# Designing a minibinder for Glutaredoxin 3

This site on Glutaredoxin 3 from a Planctomycetota bacterium poses a mixed chemical problem. Aromatic rings and a proline offer nonpolar surface, while nearby arginines, aspartates and backbone groups need polar partners or water. A helical minibinder of 90 residues has to accommodate both.

Target sequence: MTTKPKVTVYRTAYCPFCIQAVRFLRELGVEFEEVSLDDHPDRRAFTSSILPGHTTVPLVVVGDRPLGGLDDLHALHRRGALLSALSG

Starting binder: SDEAIKENLRLLIESMIKKEPPPTEDDAKDFVDNLLRENPGVTVAQLKRLFDETVEIEKSKMTAKNLRRLKNHFRVILRVLRQRLREMAQ

Computed backbone of the complex, before any changes:
């Protein structure tokens, strides 16, 4: 694999679940970008436009493929599928 | 579990110590919706008890201002949780 998809974590400043998601990705050695929605006029509409039905932060996206929130990362990890999902 | 909820409350307190400006109602809504997804059986009484326990452990790290802001935000969190639980019961 010669290029890796960009991993983006949409988050806010006062978000314990975002802190846990970021910590989890760092512990796995995954490169990612954090994008703040603190100034976004409608965070729920924004996240839902990326992943229908997902109205909260964190929202983790790999390239143009949304993975979901912290619970989705945990579920993928339990299945042994998280690193492959983050790669691509 | 109580341990998972307390860890989330501890992280909220840590953010309140480190960050300006104050949290918003949208922050409270996100906290509650994530809380319910991770802990679907959580009750208002349970969350209030765990908040009080967590504050007792962490209060030596907080100024009076931090504590007031935290308590104010938590009142919003409880209001949102009550509303979400009523909606789920319909």
């Amino acid at each position: 694999m010669t290029t890796k998809p960009k991993v983006t974590v949409y988050r806010t400043a006062y978000c314990p679940f975002c802190i846990q998601a970021v910590r989890f990705l760092r512990e796995l050695g995954v490169e990612f970008e954090e994008v703040s929605l603190d100034d976004h006029p409608d965070r729920r509409a924004f996240t839902s436009s990326i992943l229908p039905g997902h109205t909260t932060v964190p929202l983790v996206v790999v390239g143009d493929r949304p993975l979901g929130g912290l619970d989705d990362l945990h579920a993928l990890h339990r299945r042994g599928a998280l690193l492959s999902a983050l790669s691509g | 579990s109580d341990e998972a909820i307390k860890e989330n409350l501890r992280l909220l307190i840590e953010s309140m110590i480190k960050k300006e400006p104050p949290p918003t109602e949208d922050d409270a809504k996100d906290f509650v919706d994530n809380l319910l997804r991770e802990n679907p059986g959580v009750t208002v009484a349970q969350l209030k008890r765990l908040f009080d326990e967590t504050v007792e452990i962490e209060k030596s790290k907080m100024t009076a201002k931090n504590l007031r802001r935290l308590k104010n935000h938590f009142r919003v969190i409880l209001r949102v949780l009550r509303q979400r639980l009523r909606e789920m019961a319909q």

All structures and binding effects here are computed estimates that only experiments could confirm. Mutations are always in the binder, and target residues are marked as such. Each variant is built on, and compared with, the best design so far.

## The helices and their connecting loop

Problem: N8 touches target P16, F17 and Q20, L12 grazes P16, and N34 and R69 hydrogen-bond to the target's V57 backbone and Y14, respectively. What does N8D/L12M/N34L/R69H do?

Solution: It falls far behind in the prediction, with no reliable binding pose. Leucine cannot replace N34's side-chain hydrogen bonding, but no single mutation can be blamed.

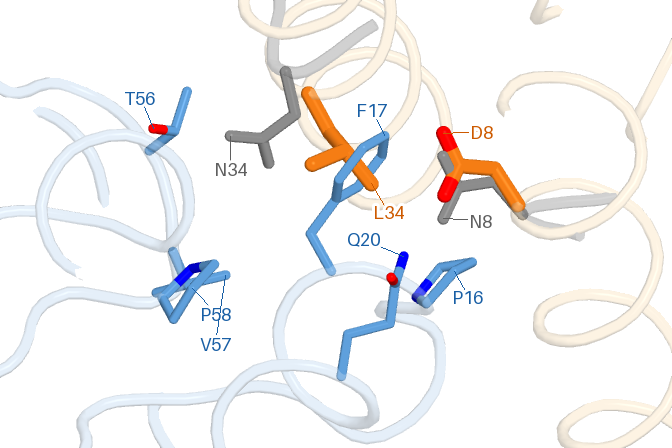
N34L and N8D are overlaid on the earlier pose near target P16, F17, Q20 and V57, with old side chains gray, new ones orange and target residues blue. Throughout, dashed lines are the polar contacts of just the one model drawn; a bond that most other predictions lack is treated as absent in the text.

Problem: Loop residue K19 lies against target Y14 and makes a backbone hydrogen bond to it. How does K19H fare?

Solution: Predicted affinity is higher, and K19H is carried forward. Histidine keeps those contacts and adds target A13, whose backbone now bonds to binder S15, although R69 releases Y14. A compact ring may fit this loop better than flexible lysine.

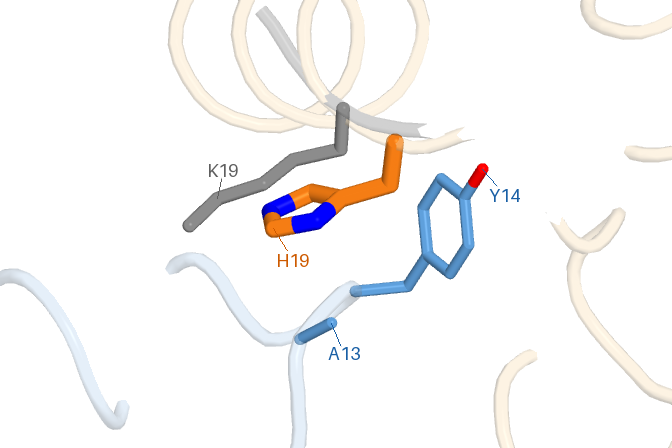
K19H is shown beside target A13 and Y14.

Problem: P21 bonds through backbone to target Y14, while K48 has no lasting target contact. What follows from P21D/K48E?

Solution: The prediction is essentially unchanged, and neither mutation is adopted here. D21 retains the backbone bond, which apparently does not require proline.

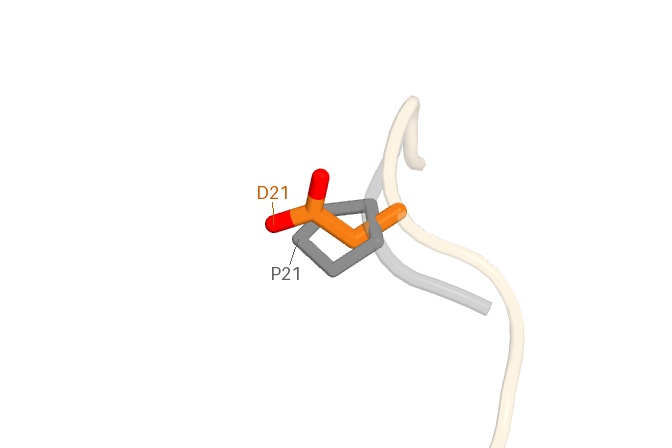
P21D is shown with no target residue close enough to draw.

## Helix 2 and the target's charges

Problem: D26 makes a backbone hydrogen bond with target R43, and D27 forms a salt bridge to R43 while touching target Y14. What happens with D26L/D27P?

Solution: The calculation disfavors the pair. L26 rests against target R43 and R44, and P27 keeps only Y14. Removing negative charge beside these arginines is a plausible cause.

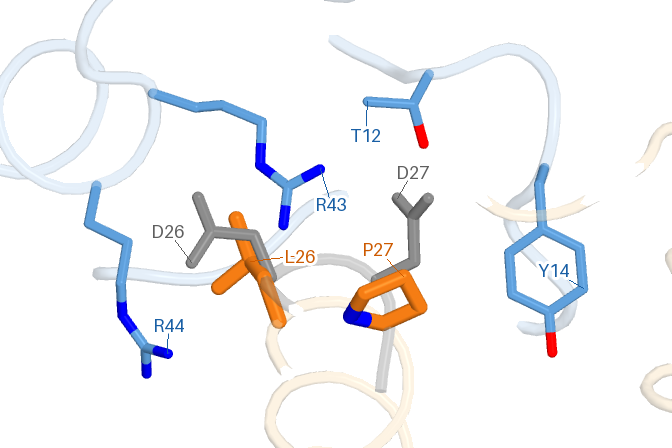
D27P and D26L are shown with target T12, Y14, R43 and R44.

Problem: R37 hydrogen-bonds to target T56 and forms a salt bridge with target D71. How does D26V/R37Y compare, changing both R37 and the aspartate beside target R43?

Solution: Predicted affinity is lower. V26 and Y37 still touch R43 and D71, but the polar links are gone, and either loss could matter.

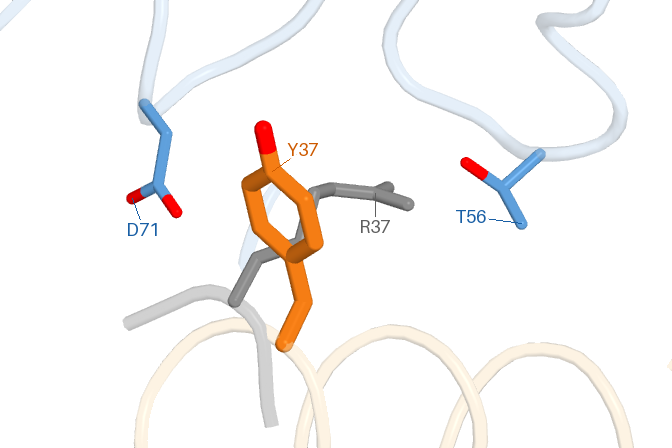
R37Y is shown with target T56 and D71.

Problem: D33 forms a salt bridge with target R44. What is the effect of D33N?

Solution: It is predicted to diminish binding. N33 touches target T56 but loses the bridge. Since asparagine is nearly the same size, charge is the likely difference.

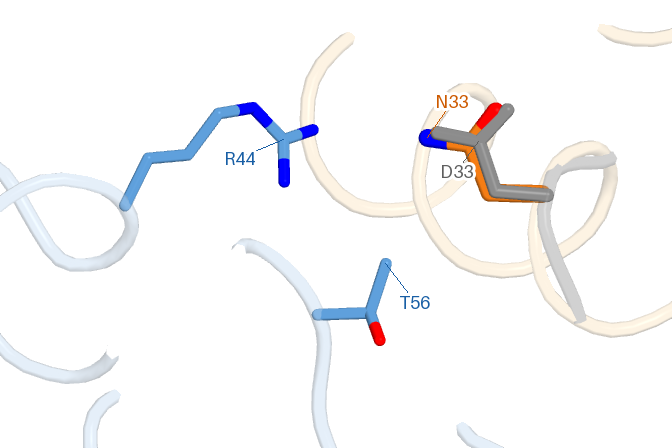
D33N is shown with target R44 and T56.

Problem: What does D26Q do at the position whose backbone bond reaches target R43?

Solution: This variant comes out behind in the prediction. Q26 lies against target R43 and R44 without that bond, and binder F31 leaves target F17. As with leucine and valine, a neutral side chain seems to suit this positive patch less well.

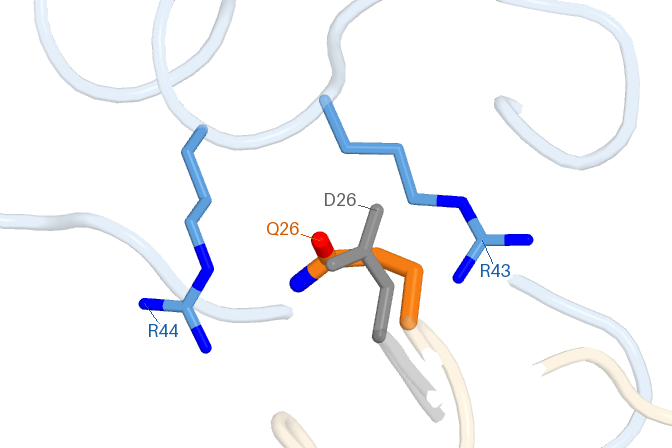
D26Q is shown with target R43 and R44.

Problem: D27 touches target Y14 and pairs with R43, but also sits near the target's negative D38. How does D27L fare?

Solution: Predicted affinity is far lower. Leucine keeps the Y14 contact but loses the salt bridge, and binder H19 loses its backbone bond to Y14. The attraction to R43 probably outweighs any repulsion from D38.

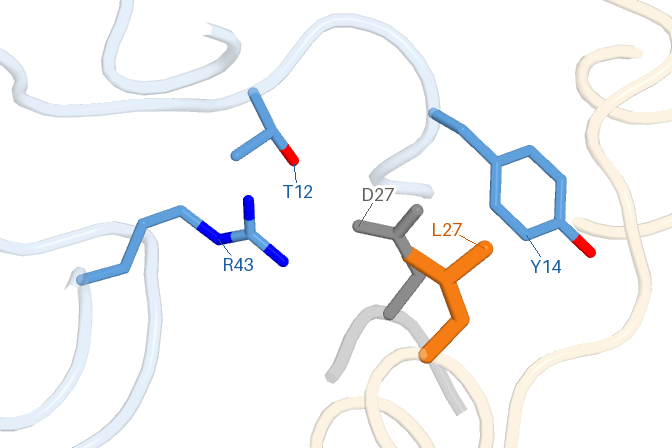
D27L is shown with target T12, Y14 and R43.

## Around the target's aromatic rings

Problem: E7 pairs with target R23, S15 bonds to the target's A13 backbone, and S15, M16 and D27 all touch target Y14, with D27 also bridging to R43. What comes of E7P/S15K/M16T/D27S?

Solution: The calculation strongly disfavors it and finds no dependable pose. Proline may disturb helix 1, lysine may crowd Y14, and D27's charge is gone, but these effects cannot be separated.

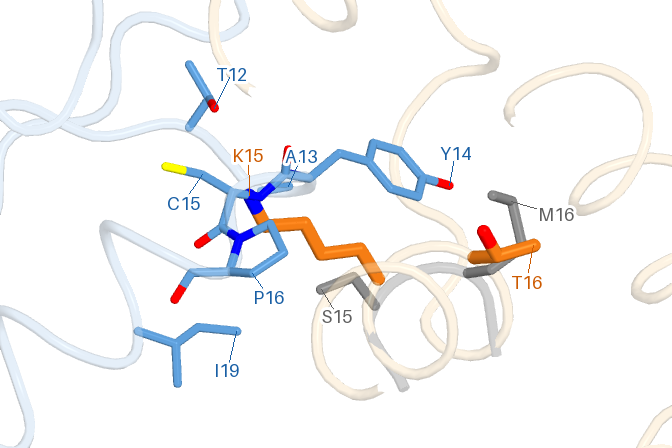
S15K and M16T are overlaid on the earlier pose near target A13, Y14, P16 and I19.

Problem: K61, in helix 3, makes no persistent contact with the target. Does K61Q matter?

Solution: Predicted binding stays about level, so K61 remains. Glutamine also stays clear of the target, which probably explains the indifference.

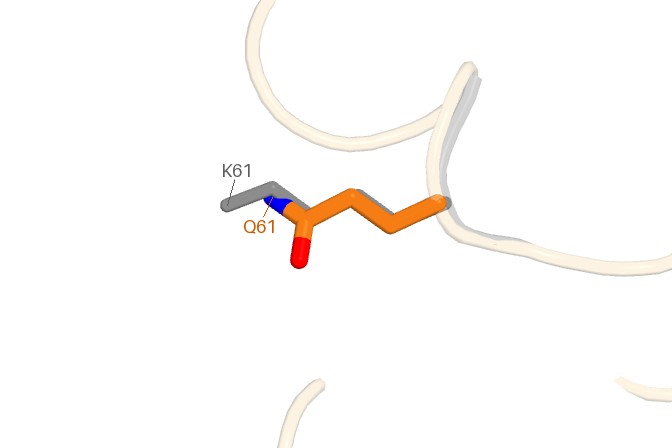
K61Q is shown with no target residue within drawing range.

Problem: N34 rests on target F17 and hydrogen-bonds to the target's V57 backbone. What does N34S do?

Solution: Predicted affinity drops. Serine still touches F17 but appears too short to reach V57, and binder F31 loses its own contact with F17.

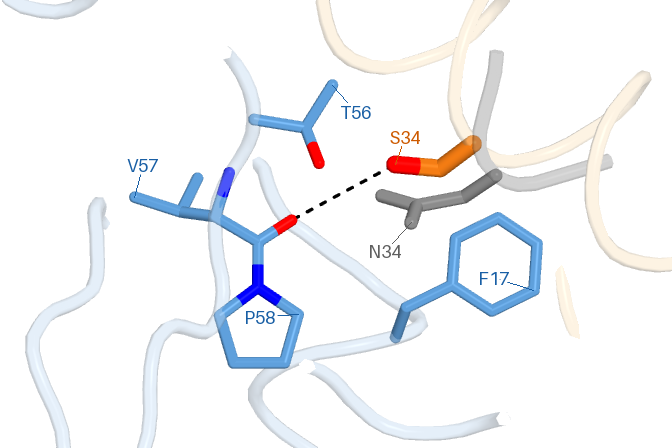
N34S is shown with target F17, T56, V57 and P58.

Problem: Loop residue P22 only brushes target Y14. How does P22Y compare?

Solution: It comes out behind in the prediction. Tyrosine makes no closer contact, and binder D30 loses its salt bridge to target R44. The local contacts explain little, though proline may help shape the loop.

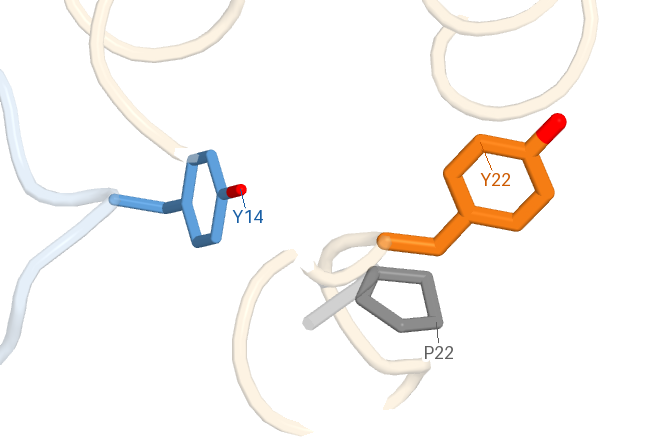
P22Y is shown beside target Y14.

Problem: S15 touches target Y14 and bonds to the target's A13 backbone, while K29 scarcely reaches target R44. What is the effect of S15A/K29M?

Solution: The pair is predicted to boost binding and joins K19H in the best design so far. A15 keeps the Y14 contact without the hydrogen bond, and M29 settles against R44, although D30's bridge to R44 goes. Alanine may steady the helix and methionine may relieve charge repulsion, but neither is tested alone.

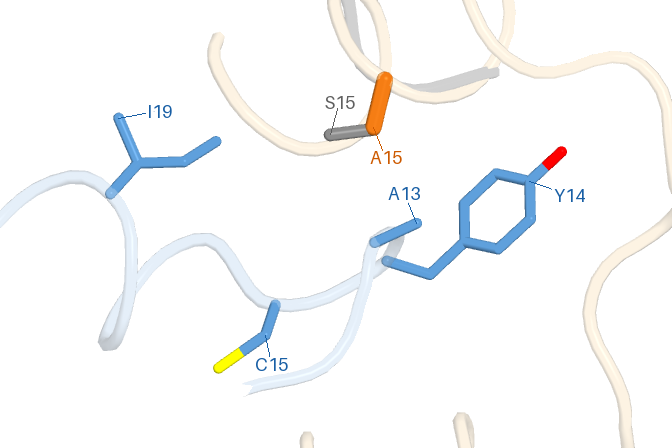
S15A is shown with target A13, Y14, C15 and I19.

## Polar and nonpolar patches along the binding face

Problem: P23 lies against target Y14, and R37 reaches target T56 and D71. What happens with P23V/R37W?

Solution: The calculation disfavors this variant. V23 still touches Y14 and W37 hydrogen-bonds to D71, but the T56 bond disappears. Like tyrosine, tryptophan may be a poor substitute for arginine's reach and charge, though P23V could contribute.

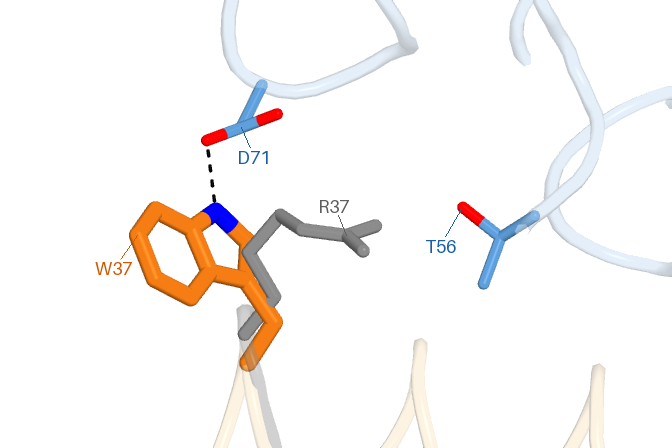
R37W is shown with target T56 and D71.

Problem: What does D33L do to the position that pairs with target R44?

Solution: Predicted affinity is lower. L33 touches target T56, and binder D26 takes up a bridge to R44, apparently without compensating. Together with D33N, this suggests that position 33 needs its charge.

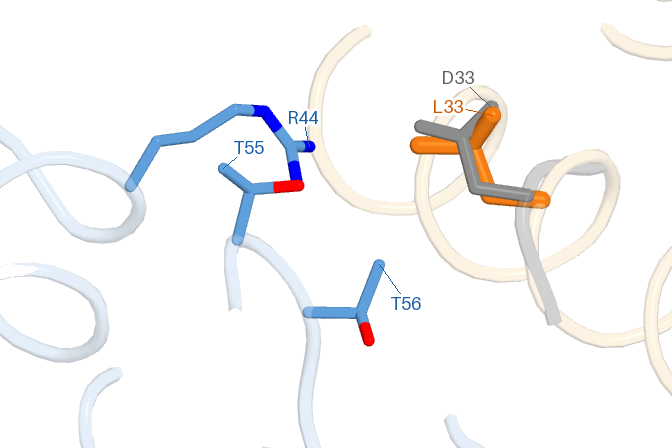
D33L is shown with target R44, T55 and T56.

Problem: A15 sets its methyl group against target Y14. How does A15G fare?

Solution: It lands far behind in the prediction. Glycine hardly reaches the ring and tends to destabilize helices, so both packing and helix shape may suffer.

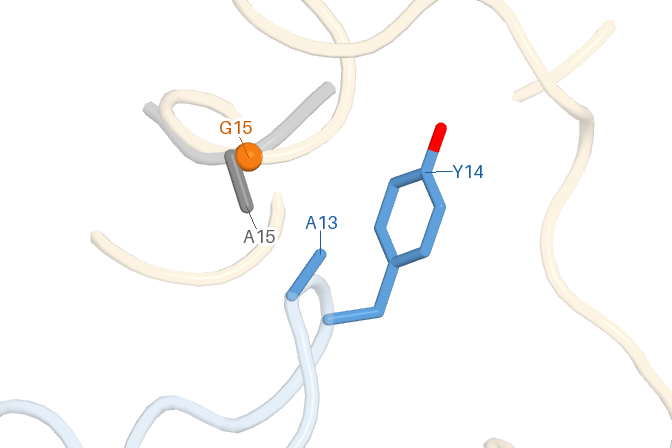
A15G is shown with target A13 and Y14.

Problem: In the best design so far, L12 contacts target Y14. What follows from L12Q?

Solution: It is predicted to diminish binding sharply. Q12 touches target P16 instead of Y14, and its polar amide is probably ill suited to this nonpolar patch.

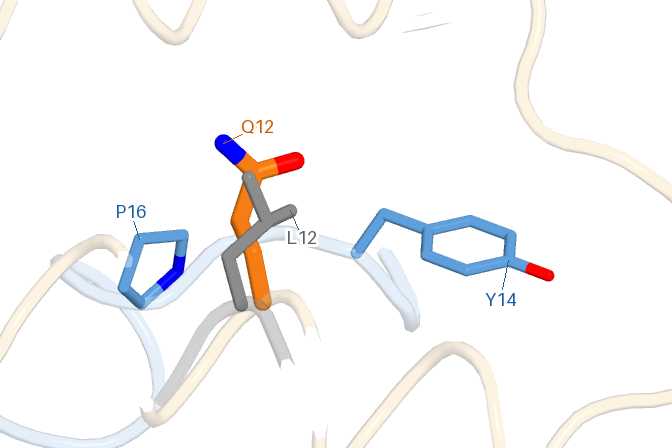
L12Q is shown with target Y14 and P16.

Problem: N8 touches target P16 and F17 and hydrogen-bonds to Q20, P21 bonds through backbone to target Y14, and E3 and N66 have no stable target contacts. What does E3P/N8K/P21D/N66Q do?

Solution: It comes out ahead in the prediction, and all four mutations are kept. K8 preserves the asparagine's contacts and adds packing against Q20, D21 keeps the backbone bond, and P3 and Q66 stay off the interface. Binder R69 regains its bond to Y14, while E7 loses its bridge to target R23. Lysine's longer chain may help, but its contribution is not isolated.

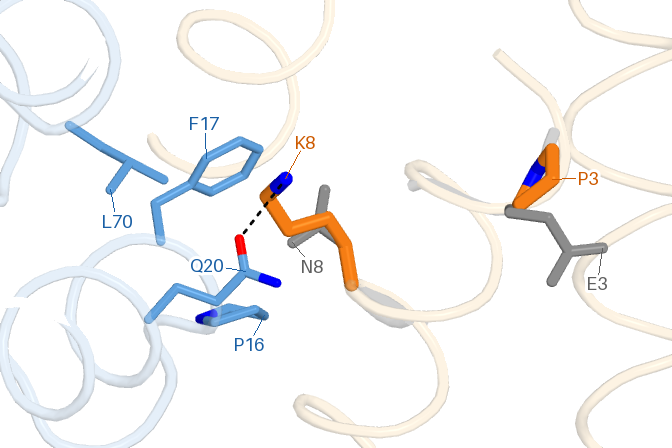
N8K and E3P are shown with target P16, F17, Q20 and L70.

## What the target asks of a binder

The best design overall carries E3P/N8K/S15A/K19H/P21D/K29M/N66Q. Its interface is modelled with confidence, and the calculation favors it strongly over the start.

Final binder: SDPAIKEKLRLLIEAMIKHEDPPTEDDAMDFVDNLLRENPGVTVAQLKRLFDETVEIEKSKMTAKQLRRLKNHFRVILRVLRQRLREMAQ

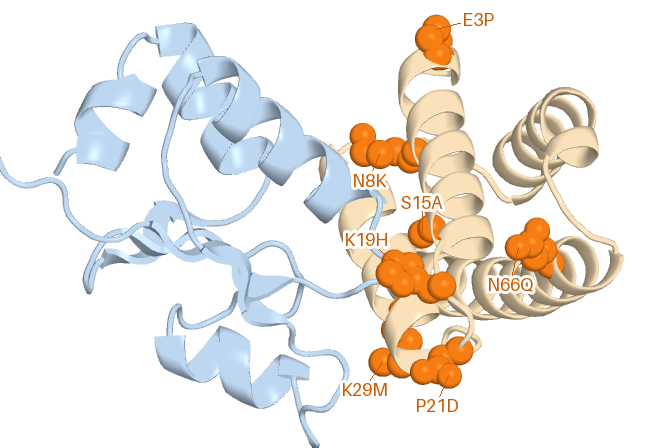
The final complex shows the target in pale blue and the binder in pale orange, with side chains that differ from the start as orange spheres.

The predictions favor close, largely nonpolar packing around target Y14, P16 and F17. Binder L11, L12, A15, M16, P23 and F31 supply it, with histidine preferred to lysine at 19. K8 spans target P16, F17 and Q20, although it and M29 are supported only in combination with other mutations.

Along helix 2, the predictions favor aspartates at 26, 27 and 33 near target R43 and R44, asparagine at 34 for the target's V57 backbone, and probably arginine at 37 for target T56 and D71. They argue against neutralizing those aspartates, shortening N34, or placing glutamine at 12, glycine at 15 or tyrosine at 22.